# Design review: an antibody Fv against amidotransferase subunit B

The starting design is an antibody Fv modelled against a metagenomic sequence from aspartyl/glutamyl-tRNA(Asn/Gln) amidotransferase subunit B. All structures and binding effects here come from prediction, not laboratory testing.

Target: MWSTGKDAEAIVKEKGMVQISDASEITGIIDKVIADNPQSVADFKAGKEKAIGFLVGQIMKQTKGRANPEMVNKLLRERL

Starting design: VH: EVQLVQSGAEVKKPGASVKVSCKASGYTFTWYILYWVRQAPGQGLEWIGEILSGDGDANFNEKFKSRATLTVDTSTSTAYLELSSLRSEDTAVYYCARFGEIDYWGQGTLVTVSS VL: DIQMTQSPSSLSASVGDRVTITCKASQNVFLYLAWFQQKPGKAPKGLIRSASTLQSGVPSRFSGSGSGTDFTLTISSLQPEDFATYYCQQDYSDVWTFGQGTKVEIK

Structure prediction before any mutation:
């Protein structure tokens, strides 16, 4: 159902995602960050809770601060 | 409540450096990007750069890249802008800000550069 | 850098007037356009993001439109508290740039 990482990047550019509050708008960015940071994902799965903060930060960078970090944290935990 | 409280006004001579602080409260500091913007008297707004508070990774307007340093201290939830080799055209109010559904701005820090 | 040009640089208007401010980007910024309001001695206040999305707590008399290079801020019925300077800002490129501002003054 959801688009791939390319589709998510296109949606962000096209919509000018200044206020990202819809989970479907950032899912591709989240998936790309998970794929690009396997060590942080492994650390989180091994019980290092602080690793989630690094992943949240990467998504905040890619959304240029437009995503809600509490929503990002929730979505990350659901997908990991 | 989200608050950004900046350090007080500074008067500097050309060639000096200034370090402006921005203390954050009311939110998870390490999850957000803080932005630095300045405004010269009677002029518009100019973006300086941004820093991810959690890891200290910073991006800069190329105009400032050689003279600006952005840092954070996560133990005090404080961000810093240091601008070196000051010139008279650096006289401005310097703001820190957190943007999103609601924007939060510091109160501004006037830096005056005069010989 | 992407240059942002506002028109007019200033205007005089009365309470109740419809006010329109335009912003032109030197290249395509898609929907990456924000509007800010600033009163003398105060930090800017965000009004609109993504060209047309009203930020939280901003009165509904403010609206934005446009895409690409041509953007408009409209105040449908000017109120006394709306006399301020308004800035557009693009956040498409890695280097953010602001328009020069439009001062809205009482007539």
């Amino acid at each position: 159902m959801w688009s791939t990482g390319k589709d998510a990047e296109a949606i962000v550019k096209e919509k000018g995602m200044v206020q990202i509050s819809d989970a479907s708008e950032i899912t591709g960015i989240i998936d790309k960050v998970i794929a690009d940071n396997p060590q942080s994902v492994a650390d989180f799965k091994a019980g290092k809770e602080k690793a989630i903060g690094f992943l949240v930060g990467q998504i905040m960078k890619q959304t240029k601060g437009r995503a809600n970090p509490e929503m990002v944290n929730k979505l990350l935990r659901e997908r990991l | 409540e989200v608050q950004l409280v900046q350090s007080g006004a500074e008067v500097k001579k050309p060639g000096a450096s200034v370090k402006v602080s921005c203390k954050a409260s009311g939110y998870t500091f390490t999850w957000y990007i803080l932005y630095w913007v300045r405004q010269a008297p009677g002029q518009g707004l100019e973006w300086i750069g941004e820093i991810l508070s959690g890891d200290g990774d910073a991006n800069f307007n190329e105009k400032f890249k050689s003279r600006a340093t952005l840092t954070v201290d996560t133990s005090t939830s404080t961000a810093y802008l240091e601008l070196s080799s000051l010139r008279s055209e650096d006289t401005a109010v310097y703001y820190c800000a957190r943007f999103g559904e609601i924007d939060y701005w510091g109160q501004g820090t006037l830096v005056t550069v005069s010989s | 850098d992407i240059q942002m040009t506002q028109s007019p640089s200033s205007l005089s208007a009365s309470v109740g007037d419809r006010v329109t401010i335009t912003c032109k980007a030197s290249q395509n910024v898609f929907l990456y356009l924000a509007w800010f309001q600033q009163k003398p001695g105060k930090a800017p206040k965000g009004l609109i993001r993504s060209a047309s999305t009203l930020q939280s707590g901003v009165p509904s008399r403010f609206s934005g439109s446009g895409s690409g290079t041509d953007f408009t801020l409209t105040i449908s019925s000017l109120q006394p508290e709306d006399f301020a300077t308004y800035y557009c800002q693009q956040d498409y490129s890695d280097v953010w740039t602001f328009g020069q501002g439009t001062k809205v003054e009482i007539k």

Numbering is sequential along each chain. Binder residues are marked VH or VL, and unmarked residues are the target's.

VH Trp31 and Tyr32 rest against the target's helical Pro69. VH Leu52 covers Gly57 and Lys61, and VH Asp55 and Asp57 form salt bridges with that lysine. VL meets the target's loops, with VL Tyr32 and Asp91 holding Arg66 and VL Arg49 and Ser50 against Val18. Each step modifies the working design, meaning the best so far.

## The helical face and the Gly65 loop

Step 1 swaps VH tryptophan 31 to tyrosine, VH leucine 52 to phenylalanine, VL tyrosine 32 to lysine and VL aspartate 91 to serine. In predicted binding, the advantage goes to the starting design. The variant cannot be placed reliably. Removing an acid and adding a positive charge near Arg66 may hurt, but no swap is isolated.

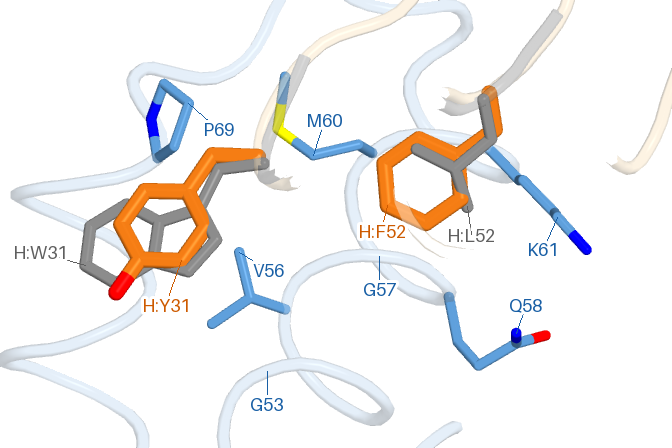
VH tryptophan 31 to tyrosine and leucine 52 to phenylalanine, laid onto the earlier pose near Val56, Lys61 and Pro69, with old side chains gray, new ones orange and target residues blue. Dashes in these pictures mark polar contacts in a single prediction; the text goes by what most predictions agree on, which may be fewer bonds.

Step 2 swaps VH phenylalanine 99 to tyrosine and VH glycine 100 to asparagine. Computed affinity improves, and this becomes the working design. The glycine only grazes Gln19, whereas the asparagine hydrogen-bonds to the backbone of Gly65 and Ala67, suggesting that a small amide suits this loop. The tyrosine just reaches Gly65. As the pose shifts, VH Glu101 gains a hydrogen bond to Asn68 and VL Arg49 leaves Val18.

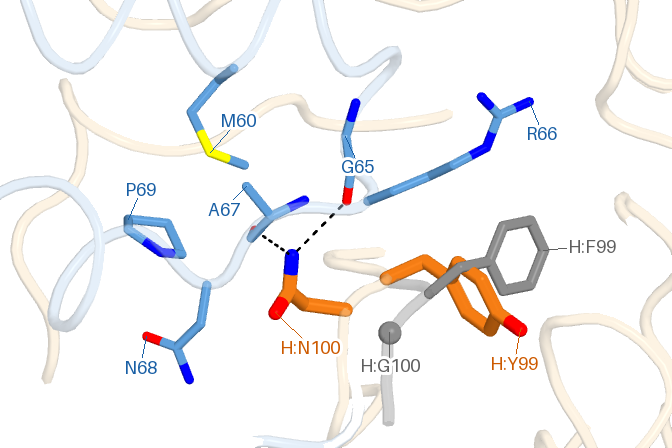
VH phenylalanine 99 to tyrosine and glycine 100 to asparagine, beside Gly65, Ala67 and Asn68.

Step 3 swaps VH asparagine 100 to leucine, VL leucine 31 to serine and VL tyrosine 32 to phenylalanine. Relative to the working design, these greatly weaken the predicted association. No trustworthy pose emerges. Leucine's side chain cannot hydrogen-bond to Gly65 or Ala67, a plausible cause, though the VL ring against Arg66 changes too.

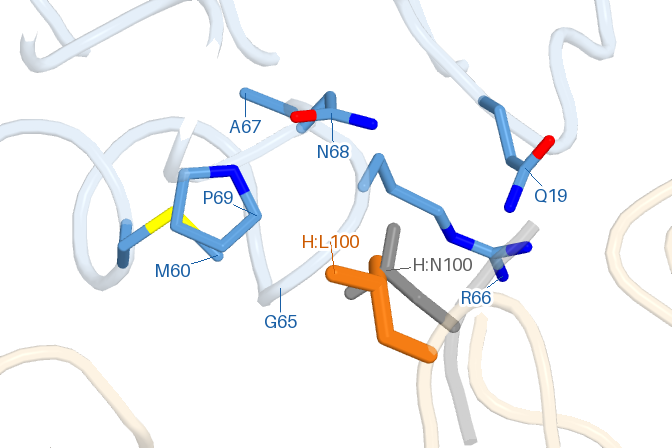
VH asparagine 100 to leucine, near Gly65 and Ala67.

Step 4 swaps VH isoleucine 33 to phenylalanine, VH leucine 52 to phenylalanine and VH alanine 58 to threonine. Once these are made, the modelled interaction is strengthened, and all are kept. The isoleucine only brushes Met60 and Gly65, while VH Phe33 lies against Lys61, Lys64 and Gly65. Flat rings plausibly suit lysine's carbon stem and glycine's exposed backbone. VH Phe52 keeps the leucine's partners, and VH position 58 stays out of contact. The pose shifts, adding a hydrogen bond from VH Trp31 to the Gly53 backbone but breaking VL Asp91's salt bridge to Arg66.

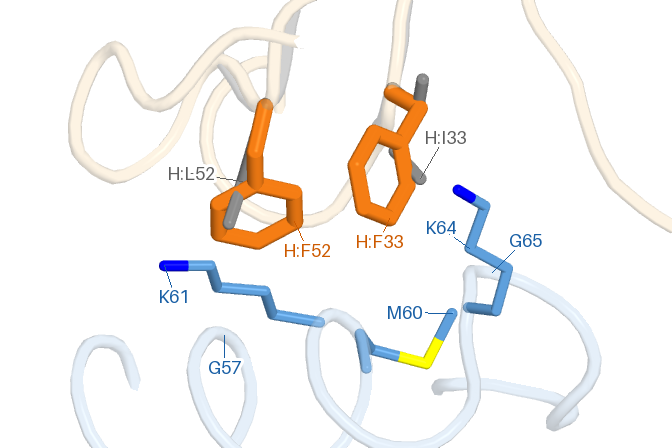
VH isoleucine 33 and leucine 52 to phenylalanine near Gly57, Lys61 and Lys64, with the old binder laid onto the new pose.

## The VL edge at Val18 and Lys64

Step 5 swaps VL leucine 31 to lysine and VL valine 95 to proline. According to the model, binding decreases. Both side chains at VL position 31 skim Val18, and neither at VL position 95 holds the target. VL Ser50 loses its packing against Val18, possibly an indirect cost.

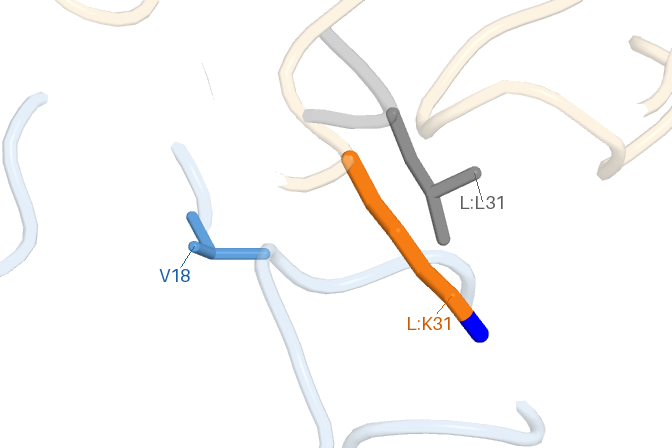
VL leucine 31 to lysine, beside Val18.

Step 6 swaps VL leucine 33 to valine and VL aspartate 94 to asparagine. Predicted affinity is greatly diminished versus the working design. VL position 33 stays off the target, and the asparagine hydrogen-bonds to Lys64, which the aspartate only grazes. These contacts do not explain the loss.

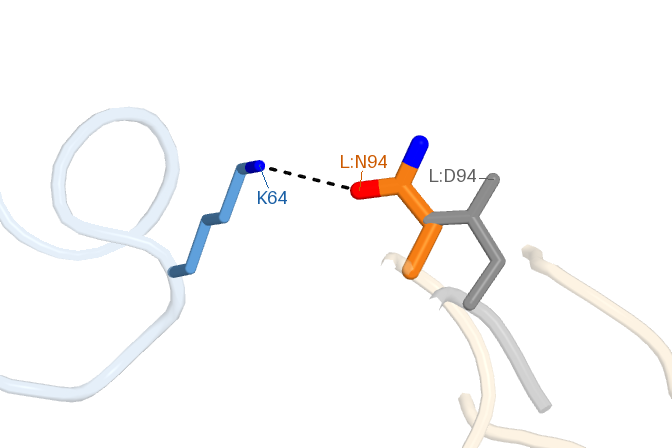
VL aspartate 94 to asparagine, beside Lys64.

## The rings around Pro69, Arg66 and Lys61

Step 7 swaps VH tryptophan 31 to methionine, VH tyrosine 32 to valine, VH glutamate 50 to glutamine and VL tyrosine 92 to leucine. The predicted advantage lies heavily with the working design. The variant's placement is uncertain. Losing both VH rings over Pro69 is a likely cost, since the other replaced residues have little or no target contact.

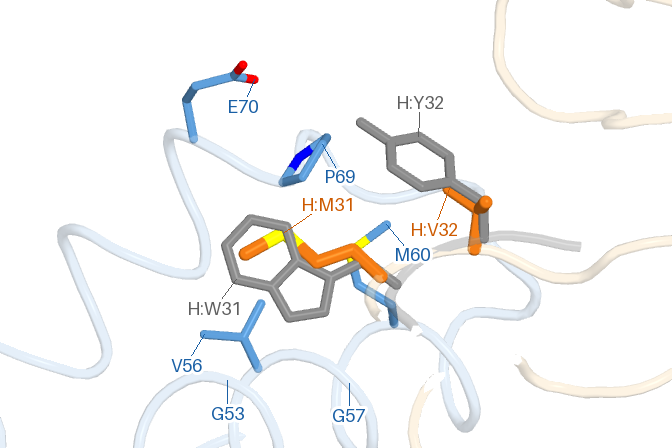
VH tryptophan 31 to methionine and tyrosine 32 to valine, near Gly53, Val56 and Pro69.

Step 8 swaps VH asparagine 100 to histidine and VL tyrosine 32 to tryptophan. In silico, affinity declines. The tryptophan keeps Arg66 and trades Val18 for packing against Lys13, Gly16 and Met17. The histidine keeps the backbone bond to Gly65 but loses Ala67, which may matter more than the broader VL contact.

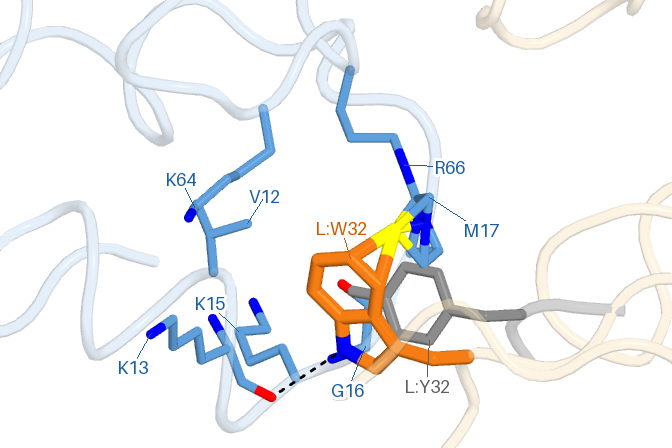
VL tyrosine 32 to tryptophan, among Lys13, Gly16, Met17 and Arg66.

Step 9 swaps VH phenylalanine 33 to isoleucine, VH phenylalanine 52 to leucine, VL leucine 31 to lysine and VL leucine 33 to valine. Together they sharply weaken the modelled association. VH Ile33 makes only glancing contact, the pose shifts, and VH Trp31 loses its bond to Gly53. This largely mirrors step 4 and supports the phenylalanine pair, although the VL swaps may contribute indirectly.

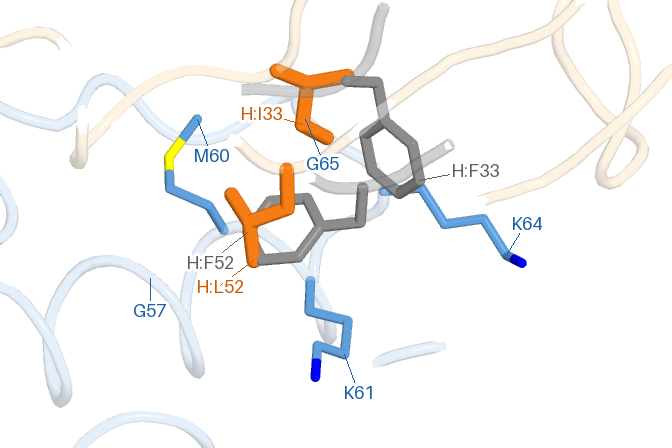
VH phenylalanine 33 to isoleucine and phenylalanine 52 to leucine, near Gly57, Lys61 and Gly65.

Step 10 swaps VH phenylalanine 52 to leucine, VH isoleucine 102 to aspartate, VL leucine 31 to serine and VL valine 95 to proline. With these made, the predicted interaction is severely undermined. The leucine keeps Lys61 but loses Gly57, VH Asp55 no longer packs against Lys61, and the Gly53 bond disappears again. The other new residues lack steady contact, so the missing ring is the likeliest cause.

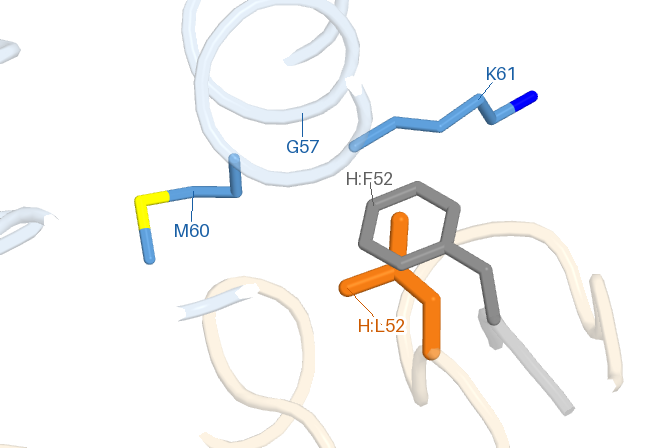
VH phenylalanine 52 to leucine, beside Gly57, Met60 and Lys61.

## CDR-H3 and the surrounding loops

Step 11 swaps VH tyrosine 99 to histidine, VH asparagine 100 to glutamine, VH glutamate 101 to glutamine and VL aspartate 91 to glutamate. The model indicates decreased binding. VH His99 trades Arg66 packing for a bond to the Lys64 backbone, VH Gln100 holds Ala67 but not Gly65, and VH Gln101 leaves Asn68 for Gln19. VL Glu91 retains the backbone bond to Arg66. The target loop seems sensitive even to conservative swaps.

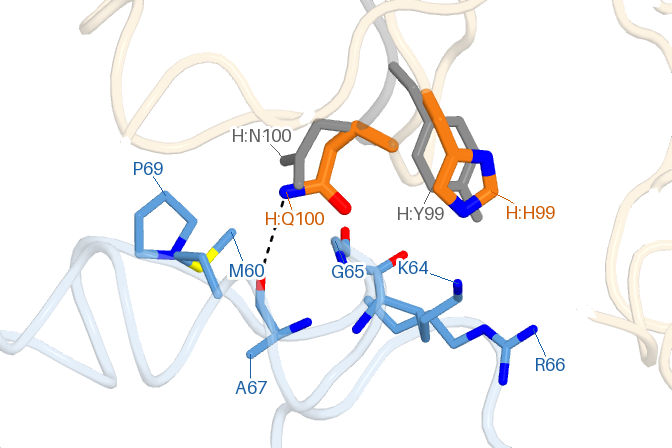
VH tyrosine 99 to histidine and asparagine 100 to glutamine, along Lys64, Gly65, Arg66 and Ala67.

Step 12 swaps VH tryptophan 31 to tyrosine, VH tyrosine 99 to lysine, VL leucine 31 to phenylalanine and VL serine 50 to tyrosine. Predicted affinity is roughly retained, and the working design stands. VH Tyr31 covers much the same patch without the Gly53 bond, while VH Lys99 gives up most of the tyrosine's packing. VL Phe31 against Val18 and VL Tyr50 against Arg66 may compensate.

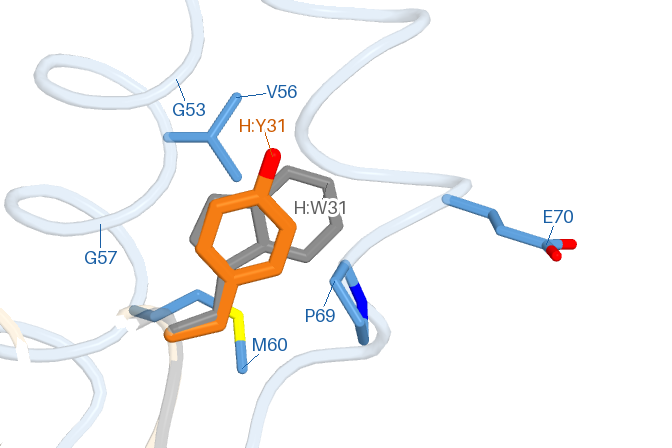
VH tryptophan 31 to tyrosine, near Gly53, Val56, Gly57 and Pro69.

## The interface margins

Step 13 swaps VH isoleucine 102 to aspartate and VL leucine 31 to lysine. The predicted advantage goes to the variant, and both swaps carry forward. A faint touch on Val18 disappears and neither new residue holds the target, so contacts leave the gain unexplained. Each swap also appears in earlier losing combinations.

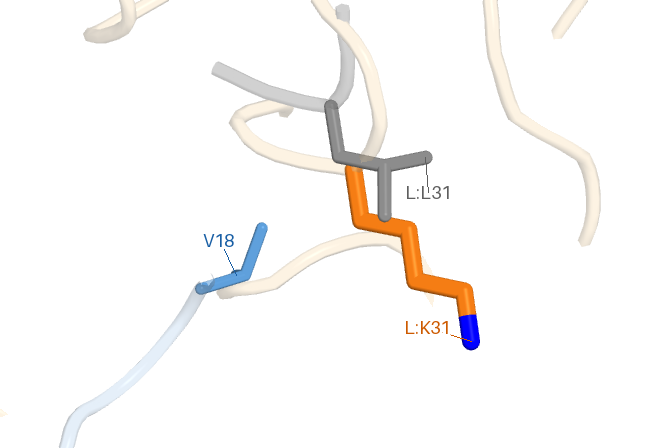
VL leucine 31 to lysine, shown with Val18.

Step 14 repeats VL leucine 33 to valine and VL aspartate 94 to asparagine on the new working design. Computed affinity again declines steeply. Here the aspartate has a salt bridge to Lys64, which the neutral asparagine hardly reaches. VH Glu101 also loses its bond to Asn68, although VH Tyr99 gains one to Arg66. Lost charge attraction could account for both this result and step 6.

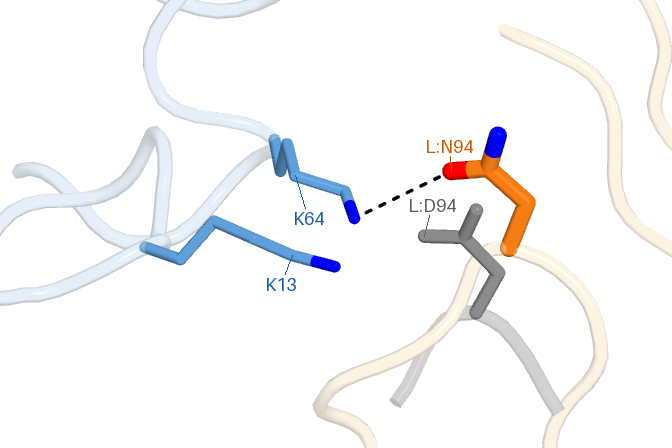
VL aspartate 94 to asparagine, shown with Lys13 and Lys64.

Step 15 swaps VL leucine 33 to valine, VL threonine 53 to serine, VL tyrosine 92 to asparagine and VL valine 95 to proline. Relative to the working design, these strengthen the predicted association and are kept. VL position 92 still only brushes Arg66, the others stay off the target, and VL Asp94 loses its salt bridge, so contacts offer no explanation. Because VL Val33 is tolerated here, VL Asn94 becomes the stronger suspect in steps 6 and 14, though the bridge itself appears dispensable.

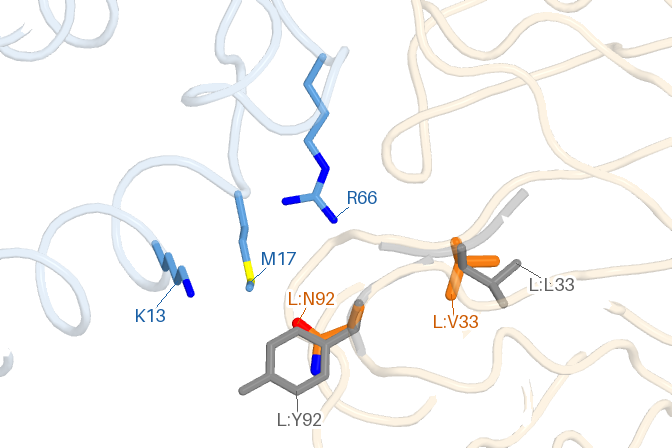
VL tyrosine 92 to asparagine and leucine 33 to valine, shown with Lys13, Met17 and Arg66.

## The whole interface

The best design combines steps 2, 4, 13 and 15. It has a confidently modelled interface and is predicted to bind far better than the start.

Final design: VH: EVQLVQSGAEVKKPGASVKVSCKASGYTFTWYFLYWVRQAPGQGLEWIGEIFSGDGDTNFNEKFKSRATLTVDTSTSTAYLELSSLRSEDTAVYYCARYNEDDYWGQGTLVTVSS VL: DIQMTQSPSSLSASVGDRVTITCKASQNVFKYVAWFQQKPGKAPKGLIRSASSLQSGVPSRFSGSGSGTDFTLTISSLQPEDFATYYCQQDNSDPWTFGQGTKVEIK

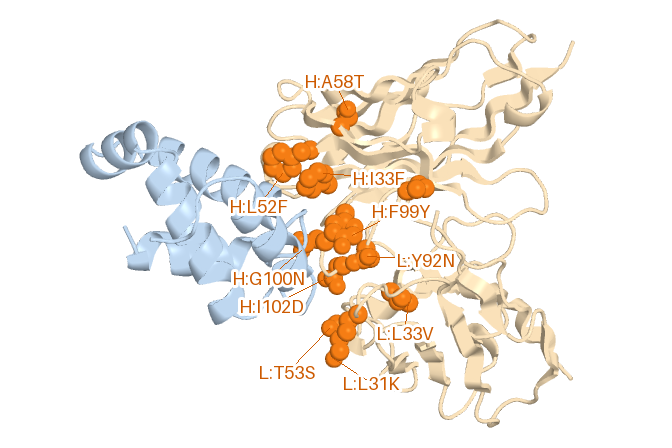
The final complex, with the target pale blue, the binder pale orange and side chains that differ from the start as orange spheres.

The predictions favor an interface carried mainly by VH. On the helices they favor aromatic rings: VH Trp31 and Tyr32 over Pro69, and VH Phe33 and Phe52 around Lys61, whose charge is met by VH Asp55 and Asp57. Tyrosine may also serve at VH position 31. Along the loop from Gly65 to Asn68 they favor well-fitted hydrogen bonding from VH Tyr99, Asn100 and Glu101, with the VL Tyr32 ring and VL Asp91 backbone holding Arg66.

They argue against removing the VH rings over the helices, replacing VH Asn100 with leucine, histidine or glutamine, and neutralizing VL Asp94. All these lessons come from grouped swaps, and those at the margins depend most on context: VH Asp102 and VL Lys31, Val33 and Pro95 each appear in both predicted gains and predicted losses.